# Mutating a nanobody against a Lachnospiraceae transposon-transfer assisting protein

The nanobody covered a largely helical surface of the transposon-transfer assisting protein from Lachnospiraceae, where aromatic and aliphatic side chains lay among charged, mostly acidic ones. All structures and outcomes here reflect a computational prediction of the interface, not laboratory measurement.

Target sequence: MRVRFAEEEYFVMAVFEKDTRTGTMEEIRRVLPFISEDGEMLALVNSTLKKMEQLTDQEFSGMDLETYAQEPAEEA

Starting nanobody: QLQLVESGGGLVQAGGSMRLSCAASRNIKSNEVGWHRQAPGKQRELVAKIYLLSTDYADSVKGRFTISRDNTKNTVYLQMNSLKVEDTAVYYCAAIDYLEGQTYWGQGTQVTVSS

Backbone model:
């Protein structure tokens, strides 16, 4: 893939995953009004969406997102 | 269609620790999950919440309480340390599905902190 996702961006895609890239993007966009006051989460979600725009549908469909739905390893 | 069941409450001495569990009947990875509490004669208050990768706490519990989630078990936890008598309340788990516009509540679990 020409675009690289951070671990947190994989988590966002995995949590809202639908059958298609565009369906997943739409699900993620619907969350934006509910996080508008959380600047860090807003930046994460917007970065995820911007990178997904650069994917092909085939690149998206080839991703195994299921394992990324777990919370990332905890950091002190 | 989402059922939440709290467990882990009981009697504990001040300074002690307790962990509450909120078990969901289905996956809640996309939901905001919060712990609320209501002491006798007081309004229900948010204690802690987790949404995606973000956590937030009431000032009265910061540094003592920790919210966490295990999405493989559809369960959210509240670890309560350094408990005070003022923490005595019924603790409720709530899940908000923002995309469906639905809020689900558990039935609550009693936490009693004795001096």
């Amino acid at each position: 893939m020409r675009v690289r996702f951070a671990e947190e961006e994989y988590f966002v895609m995995a949590v809202f995953e639908k059958d298609t890239r565009t369906g997943t993007m739409e699900e993620i966009r619907r969350v934006l009004p509910f996080i508008s006051e959380d600047g860090e989460m807003l930046a994460l979600v917007n970065s995820t969406l911007k990178k997904m725009e650069q994917l092909t549908d085939q690149e998206f469909s080839g991703m195994d997102l299921e394992t990324y739905a777990q919370e990332p390893a905890e950091e002190a | 269609q989402l059922q939440l069941v709290e467990s882990g409450g009981g009697l504990v001495q001040a300074g002690g620790s307790m962990r509450l569990s909120c078990a969901a009947s289905r996956n809640i990875k996309s939901n905001e999950v919060g712990w609320h509490r209501q002491a006798p004669g007081k309004q229900r208050e948010l204690v802690a919440k987790i949404y995606l990768l973000s956590t937030d706490y009431a000032d009265s519990v910061k540094g003592r309480f920790t919210i966490s989630r295990d999405n493989t078990k559809n369960t959210v936890y509240l670890q309560m340390n350094s408990l005070k008598v003022e923490d005595t309340a019924v603790y409720y788990c709530a899940a908000i599905d923002y995309l469906e516009g639905q809020t689900y509540w558990g039935q609550g679990t009693q936490v009693t902190v004795s001096s």

In the binder's CDR1, Lys29 and Ser30 lay against target Val15 and Phe16. CDR2 spanned target Glu8, Phe11, Phe16, Val31, Ile35, Asp38, Met41 and Pro72, while CDR3 met target Glu27, Arg30, Val31 and Phe34. The framework reached target Ala69 and Gln70. Each round mutated the best binder so far, called the baseline.

## 1. Leu52Phe and Tyr98Leu

Leu52Phe with Tyr98Leu scored far below the starting design. Binder Leu52 had touched target Phe16 and Met41, and binder Tyr98 target Phe34, but the variant could not be placed reliably. Crowding at position 52 or the loss of aromatic contact at 98 may have been responsible.

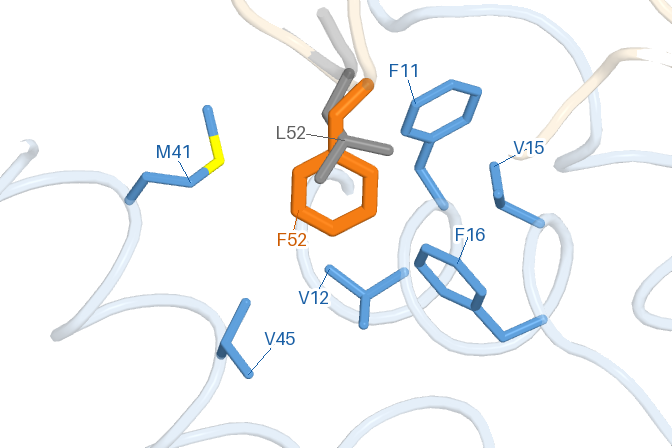
Leu52Phe is shown with the old side chain gray, the new one orange and target residues, including Phe11, Phe16 and Met41, blue. Each close-up shows one of several predicted models, with close polar atoms joined by dashes; the text follows the consensus of the predictions, so the two can differ.

## 2. Leu52Asp and Leu53Tyr

Leu52Asp with Leu53Tyr was predicted to be very harmful, and no dependable binding arrangement emerged. Aspartate would have brought charge to a nonpolar site, while tyrosine may have fitted poorly where binder Leu53 had met target Glu8, Phe11 and Pro72.

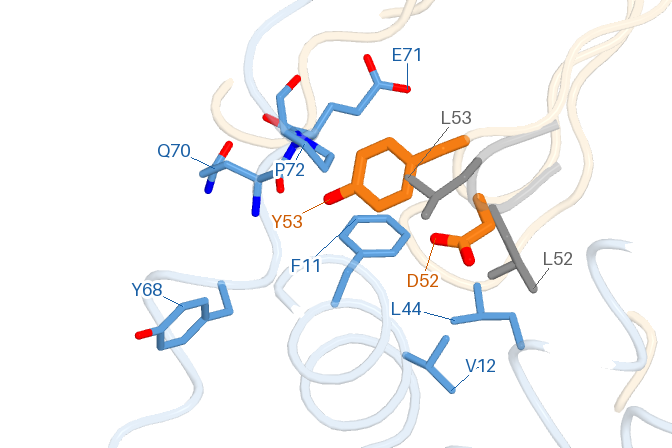
Leu52Asp and Leu53Tyr are overlaid on the earlier design's pose, near target Phe11, Leu44 and Pro72.

## 3. Leu52Ile

Leu52Ile strengthened the modelled interaction and became the baseline. Isoleucine kept the contacts with target Phe16 and Met41 and added Phe11. Because the two side chains are equal in size and similarly hydrophobic, the gain probably came from shape: isoleucine branches closer to the backbone.

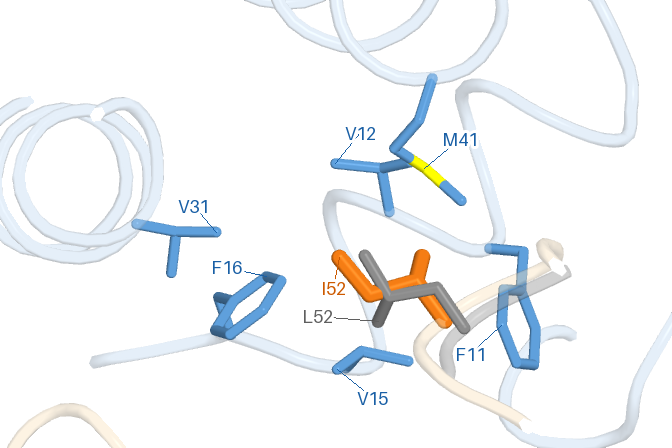
Leu52Ile is shown among target Phe11, Phe16, Val31 and Met41.

## 4. Ser30Met and Leu53Arg

Ser30Met with Leu53Arg was predicted to diminish binding greatly. Binder Ser30 had rested on target Phe16, and binder Leu53 on target Glu8, Phe11, Glu71 and Pro72. Although nearby glutamates might have complemented arginine, the variant's placement was uncertain; either longer side chain could have been hard to accommodate.

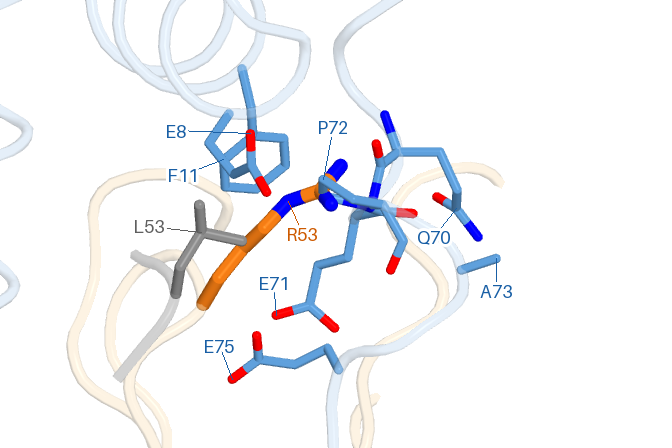
Leu53Arg is overlaid on the earlier design's pose, beside target Glu8, Phe11 and Glu71.

## 5. Leu53Met

Leu53Met scored about level with the baseline and was not retained. Methionine preserved contact with target Glu8 and Phe11 and exchanged Glu71 and Pro72 for Leu44, suggesting that a flexible nonpolar chain could stand in for leucine.

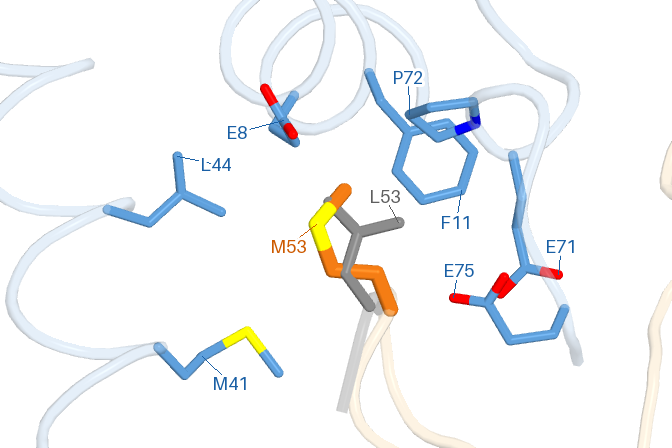
Leu53Met appears with target Glu8, Phe11, Leu44 and Pro72.

## 6. Leu53His

With Leu53His, the modelled interaction became weaker. Histidine touched only target Glu8, giving up Phe11, Glu71 and Pro72, and binder Asp70 lost its hydrogen bond to target Gln70. A rigid, polar ring apparently suited this site less well than leucine or methionine.

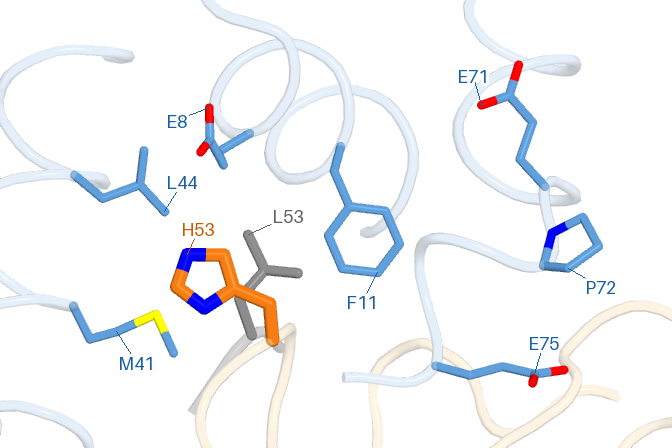
Leu53His appears with target Glu8, Phe11, Glu71 and Pro72.

## 7. Tyr51Ile and Leu99Asp

Tyr51Ile with Leu99Asp scored below the baseline. Binder Ile51 kept target Ile35 but no longer reached Val31. In CDR3, Asp99 formed a salt bridge with target Arg30, replacing leucine's backbone hydrogen bond to that residue and its packing across target Glu27, Arg30 and Val31. The charge pair seemingly could not offset the lost packing.

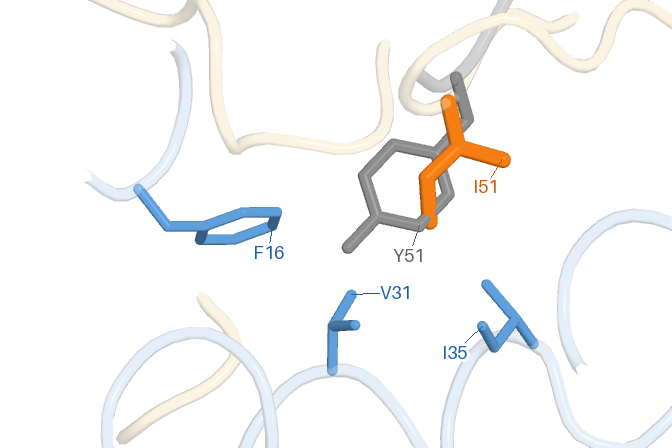
Tyr51Ile is shown beside target Phe16, Val31 and Ile35.

## 8. Lys29Leu and Leu99Tyr

Lys29Leu with Leu99Tyr was predicted to be harmful. Binder Leu29 still touched target Val15 but could not reproduce lysine's hydrogen bond to the target Ala14 backbone. Binder Tyr99 retained only packing against target Arg30, and binder Tyr51 and Leu53 also shed contacts. Either mutation could have contributed.

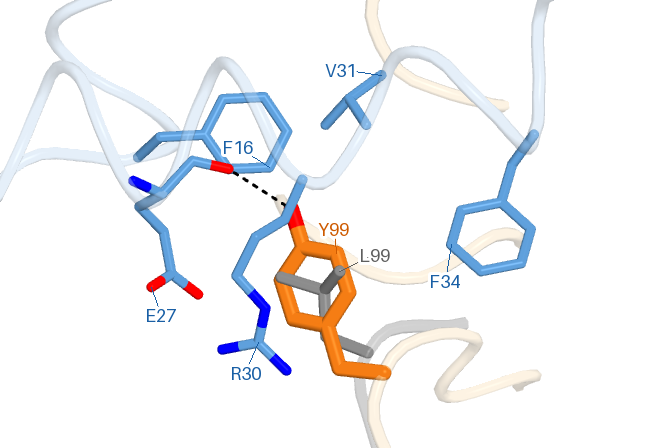
Leu99Tyr is shown with target Glu27, Arg30, Val31 and Phe34.

## 9. Ser30Pro and Leu53Tyr

Ser30Pro with Leu53Tyr weakened the modelled interaction sharply, leaving no trustworthy placement. Proline may have distorted CDR1 beside target Phe16. Tyrosine at binder position 53 had now featured in two large declines, but was never tested alone.

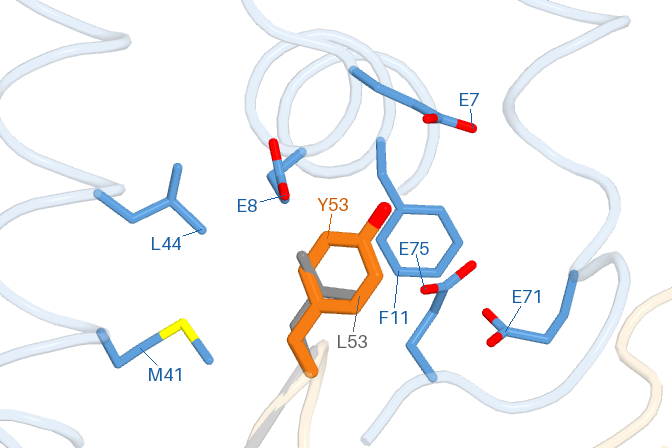
Leu53Tyr appears near target Glu8, Phe11, Met41 and Leu44.

## 10. Tyr51Ile and Ser54Ala

The pair Tyr51Ile and Ser54Ala scored far below the baseline. The complex was too uncertain for its contacts to be read. Alanine lacks the hydroxyl with which binder Ser54 presumably hydrogen-bonded to target Asp38, and isoleucine may have covered target Val31 and Ile35 less fully than tyrosine.

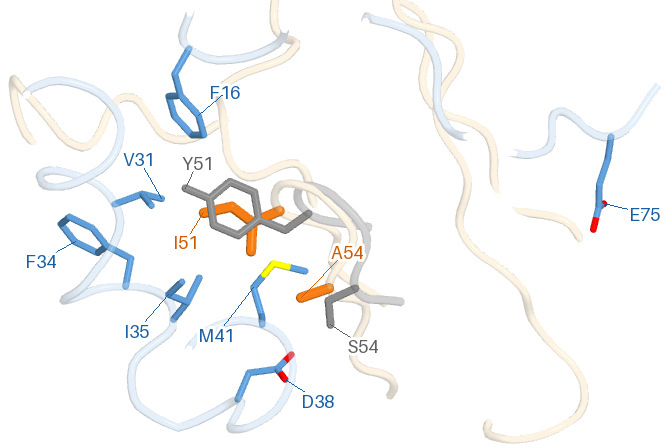
Tyr51Ile and Ser54Ala are shown with target Val31, Ile35 and Asp38.

## 11. Thr55Arg and Leu99Phe

Thr55Arg with Leu99Phe was predicted to boost binding, and both entered the baseline. Binder Arg55 reached target Glu74, whereas threonine had made no lasting contact. Binder Phe99 lost the backbone hydrogen bond to target Arg30 but kept leucine's packing partners and added target Phe16 and Phe34. Broader aromatic contact was a plausible cause, though neither mutation was isolated.

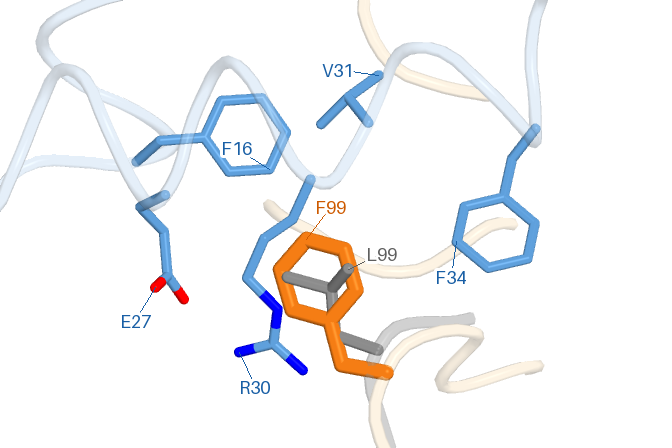
Leu99Phe is shown among target Phe16, Glu27, Arg30, Val31 and Phe34.

## 12. Asn31Ile

Asn31Ile was predicted to be harmless but brought no gain and was not kept. Neither side chain at this CDR1 position engaged the target consistently, which probably explained the indifference.

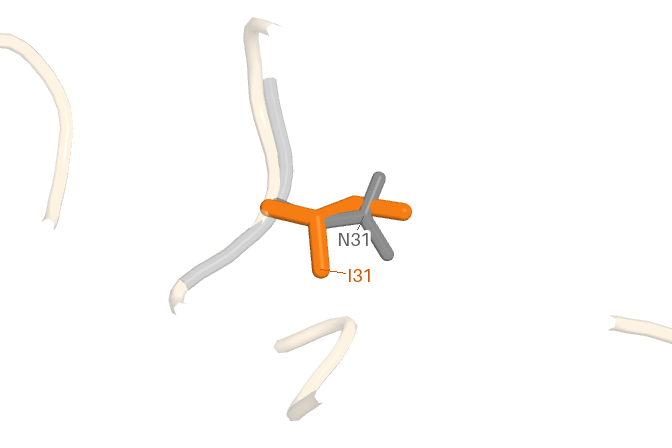
Asn31Ile is shown with no target residue near enough to draw.

## 13. Gln102Glu

Gln102Glu left the modelled interaction essentially unchanged, and the baseline stood. This CDR3 residue had no stable partner on the target, with or without the negative charge.

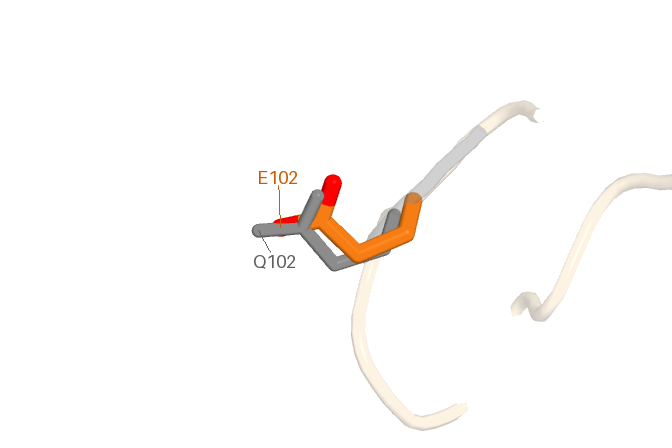
Gln102Glu appears without target residues, as none lay close enough.

## 14. Ile52Leu and Phe99Leu

The reversions Ile52Leu and Phe99Leu together scored below the baseline. Binder Leu52 lost target Phe11, while binder Leu99 lost target Phe16, Val31 and Phe34. Binder Arg55 was still present, so the decline suggested that nonpolar coverage from one or both reverted positions mattered.

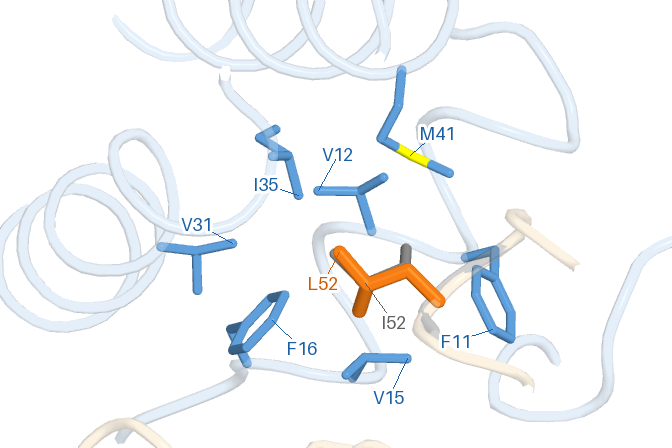
Ile52Leu is shown near target Phe11, Phe16, Val31 and Met41.

## 15. Arg55Lys and Tyr98Ile

Arg55Lys with Tyr98Ile was predicted to diminish binding severely. Binder Lys55 traded contact with target Glu74 for a salt bridge to Glu71, and binder Ile98 still touched target Phe34. Elsewhere, binder Arg69 gained target Glu71 and binder Phe99 lost target Glu27. These modest shifts did not explain so large a drop.

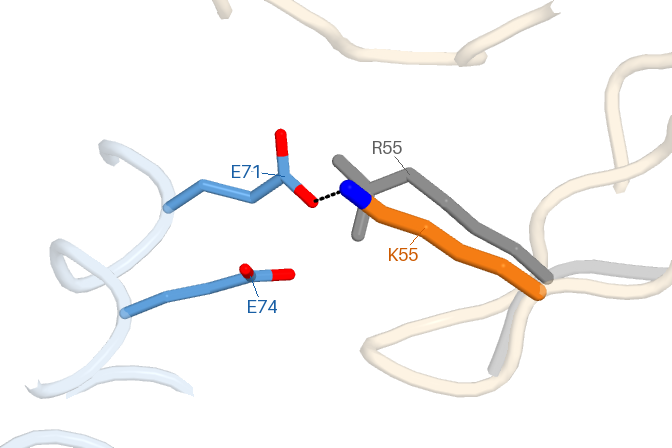
Arg55Lys is shown beside target Glu71 and Glu74.

## 16. Ser30Arg and Phe99Pro

Ser30Arg with Phe99Pro made the modelled interaction weaker. Binder Arg30 gained hydrogen bonds to the backbone of target Val15 and Glu17 and a salt bridge with Glu27, but approached the positively charged target Lys18. Binder Pro99 kept only target Phe34. Lost aromatic packing, perhaps with charge repulsion, appeared to outweigh the new polar contacts.

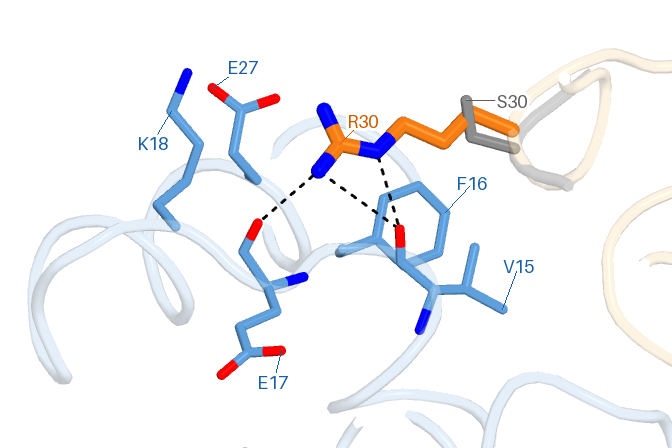
Ser30Arg appears with target Val15, Phe16, Glu17, Lys18 and Glu27.

## 17. Leu53Met and Asp56Thr

Leu53Met with Asp56Thr was predicted to be helpful, and both were carried forward. Binder Met53 kept target Glu8 and Phe11 and added Met41 and Glu71, while binder Ile52 gained target Val31. Position 56 made no steady contact either way, though removing its negative charge may have suited this acidic target. Leu53Met alone had been neutral on an earlier baseline, so the credit remained unassigned.

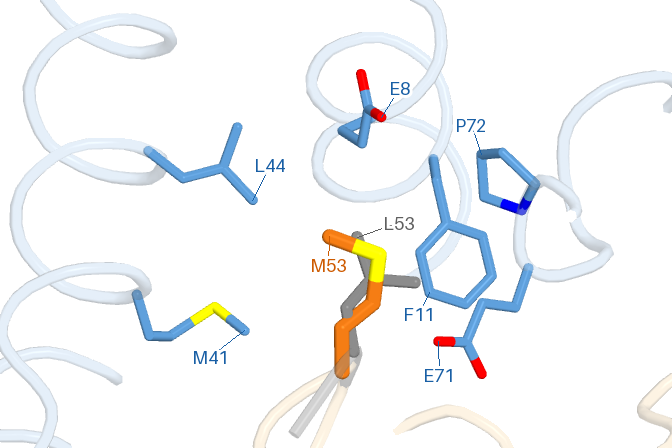
Leu53Met is shown among target Glu8, Phe11, Met41 and Glu71.

## 18. Ile52Leu

Ile52Leu alone scored far below the baseline. Leucine held target Phe16 and Met41 but lost Phe11 and Val31, and binder Tyr51 also parted from target Val31. Together with round 3, this pointed to a preference for isoleucine's shape beyond simple hydrophobicity.

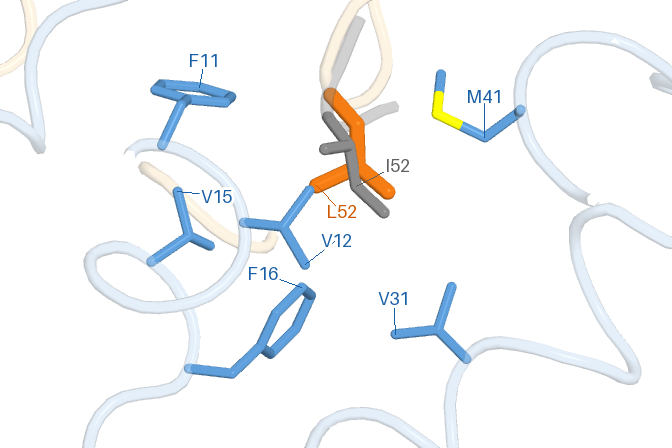
Ile52Leu appears with target Phe11, Phe16, Val31 and Met41.

## 19. Tyr51Arg and Ser54Lys

Tyr51Arg with Ser54Lys greatly weakened the modelled interaction. The new side chains formed salt bridges with target Glu37 and Asp38, respectively. However, binder position 51 lost target Val31, binder Met53 shifted from target Met41 and Glu71 to Leu44, and binder Phe99 left target Phe16. Accommodating the long charged chains may have disturbed the nonpolar fit.

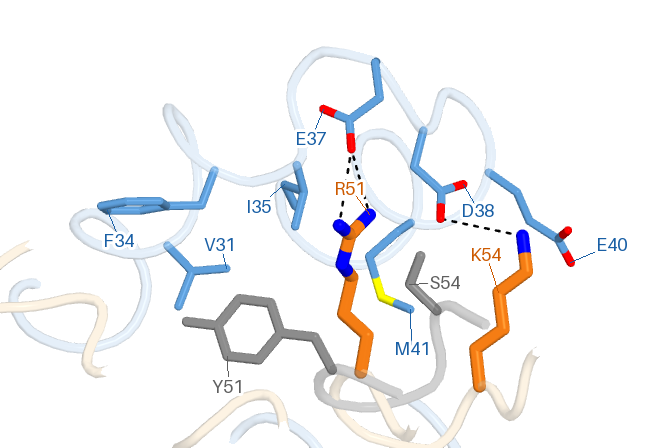
Tyr51Arg and Ser54Lys are shown near target Ile35, Glu37, Asp38 and Met41.

## The final design and what the predictions favored

The best design came from round 17 and carried Leu52Ile, Leu53Met, Thr55Arg, Asp56Thr and Leu99Phe. It scored far above the starting nanobody, with an interface predicted at moderate confidence.

Final nanobody: QLQLVESGGGLVQAGGSMRLSCAASRNIKSNEVGWHRQAPGKQRELVAKIYIMSRTYADSVKGRFTISRDNTKNTVYLQMNSLKVEDTAVYYCAAIDYFEGQTYWGQGTQVTVSS

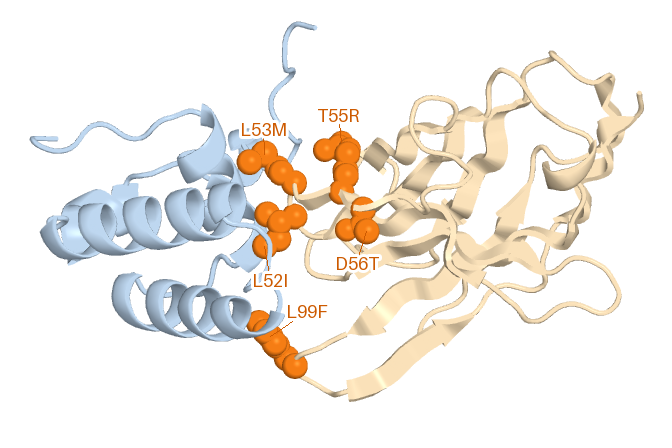
The final complex is shown with the target pale blue, the binder pale orange and side chains that differ from the start as orange spheres.

The predictions favored closely fitted nonpolar coverage of target Phe11, Phe16, Val31, Phe34 and Met41. The clearest preference was for isoleucine at binder position 52. Position 53 accepted leucine or methionine, both of which reached target Phe11, whereas histidine was disfavored. Paired mutations gave less direct support for binder Phe99 across target Phe16 and Phe34, and for retaining binder Tyr51 and Tyr98.

Around this core, the favored design kept a small serine at position 30, hydrogen bonds from binder Lys29 and Ser54 to target Ala14 and Asp38, and a salt bridge from binder Arg55 to target Glu71. The mutations at binder positions 31 and 102 made little difference. The predictions argued against variants with charge at positions 51 to 54 or 99, tyrosine at 53 or 99, or proline at 30 or 99, although each was tested alongside another mutation. Whenever new salt bridges came at the expense of packing, predicted binding fell.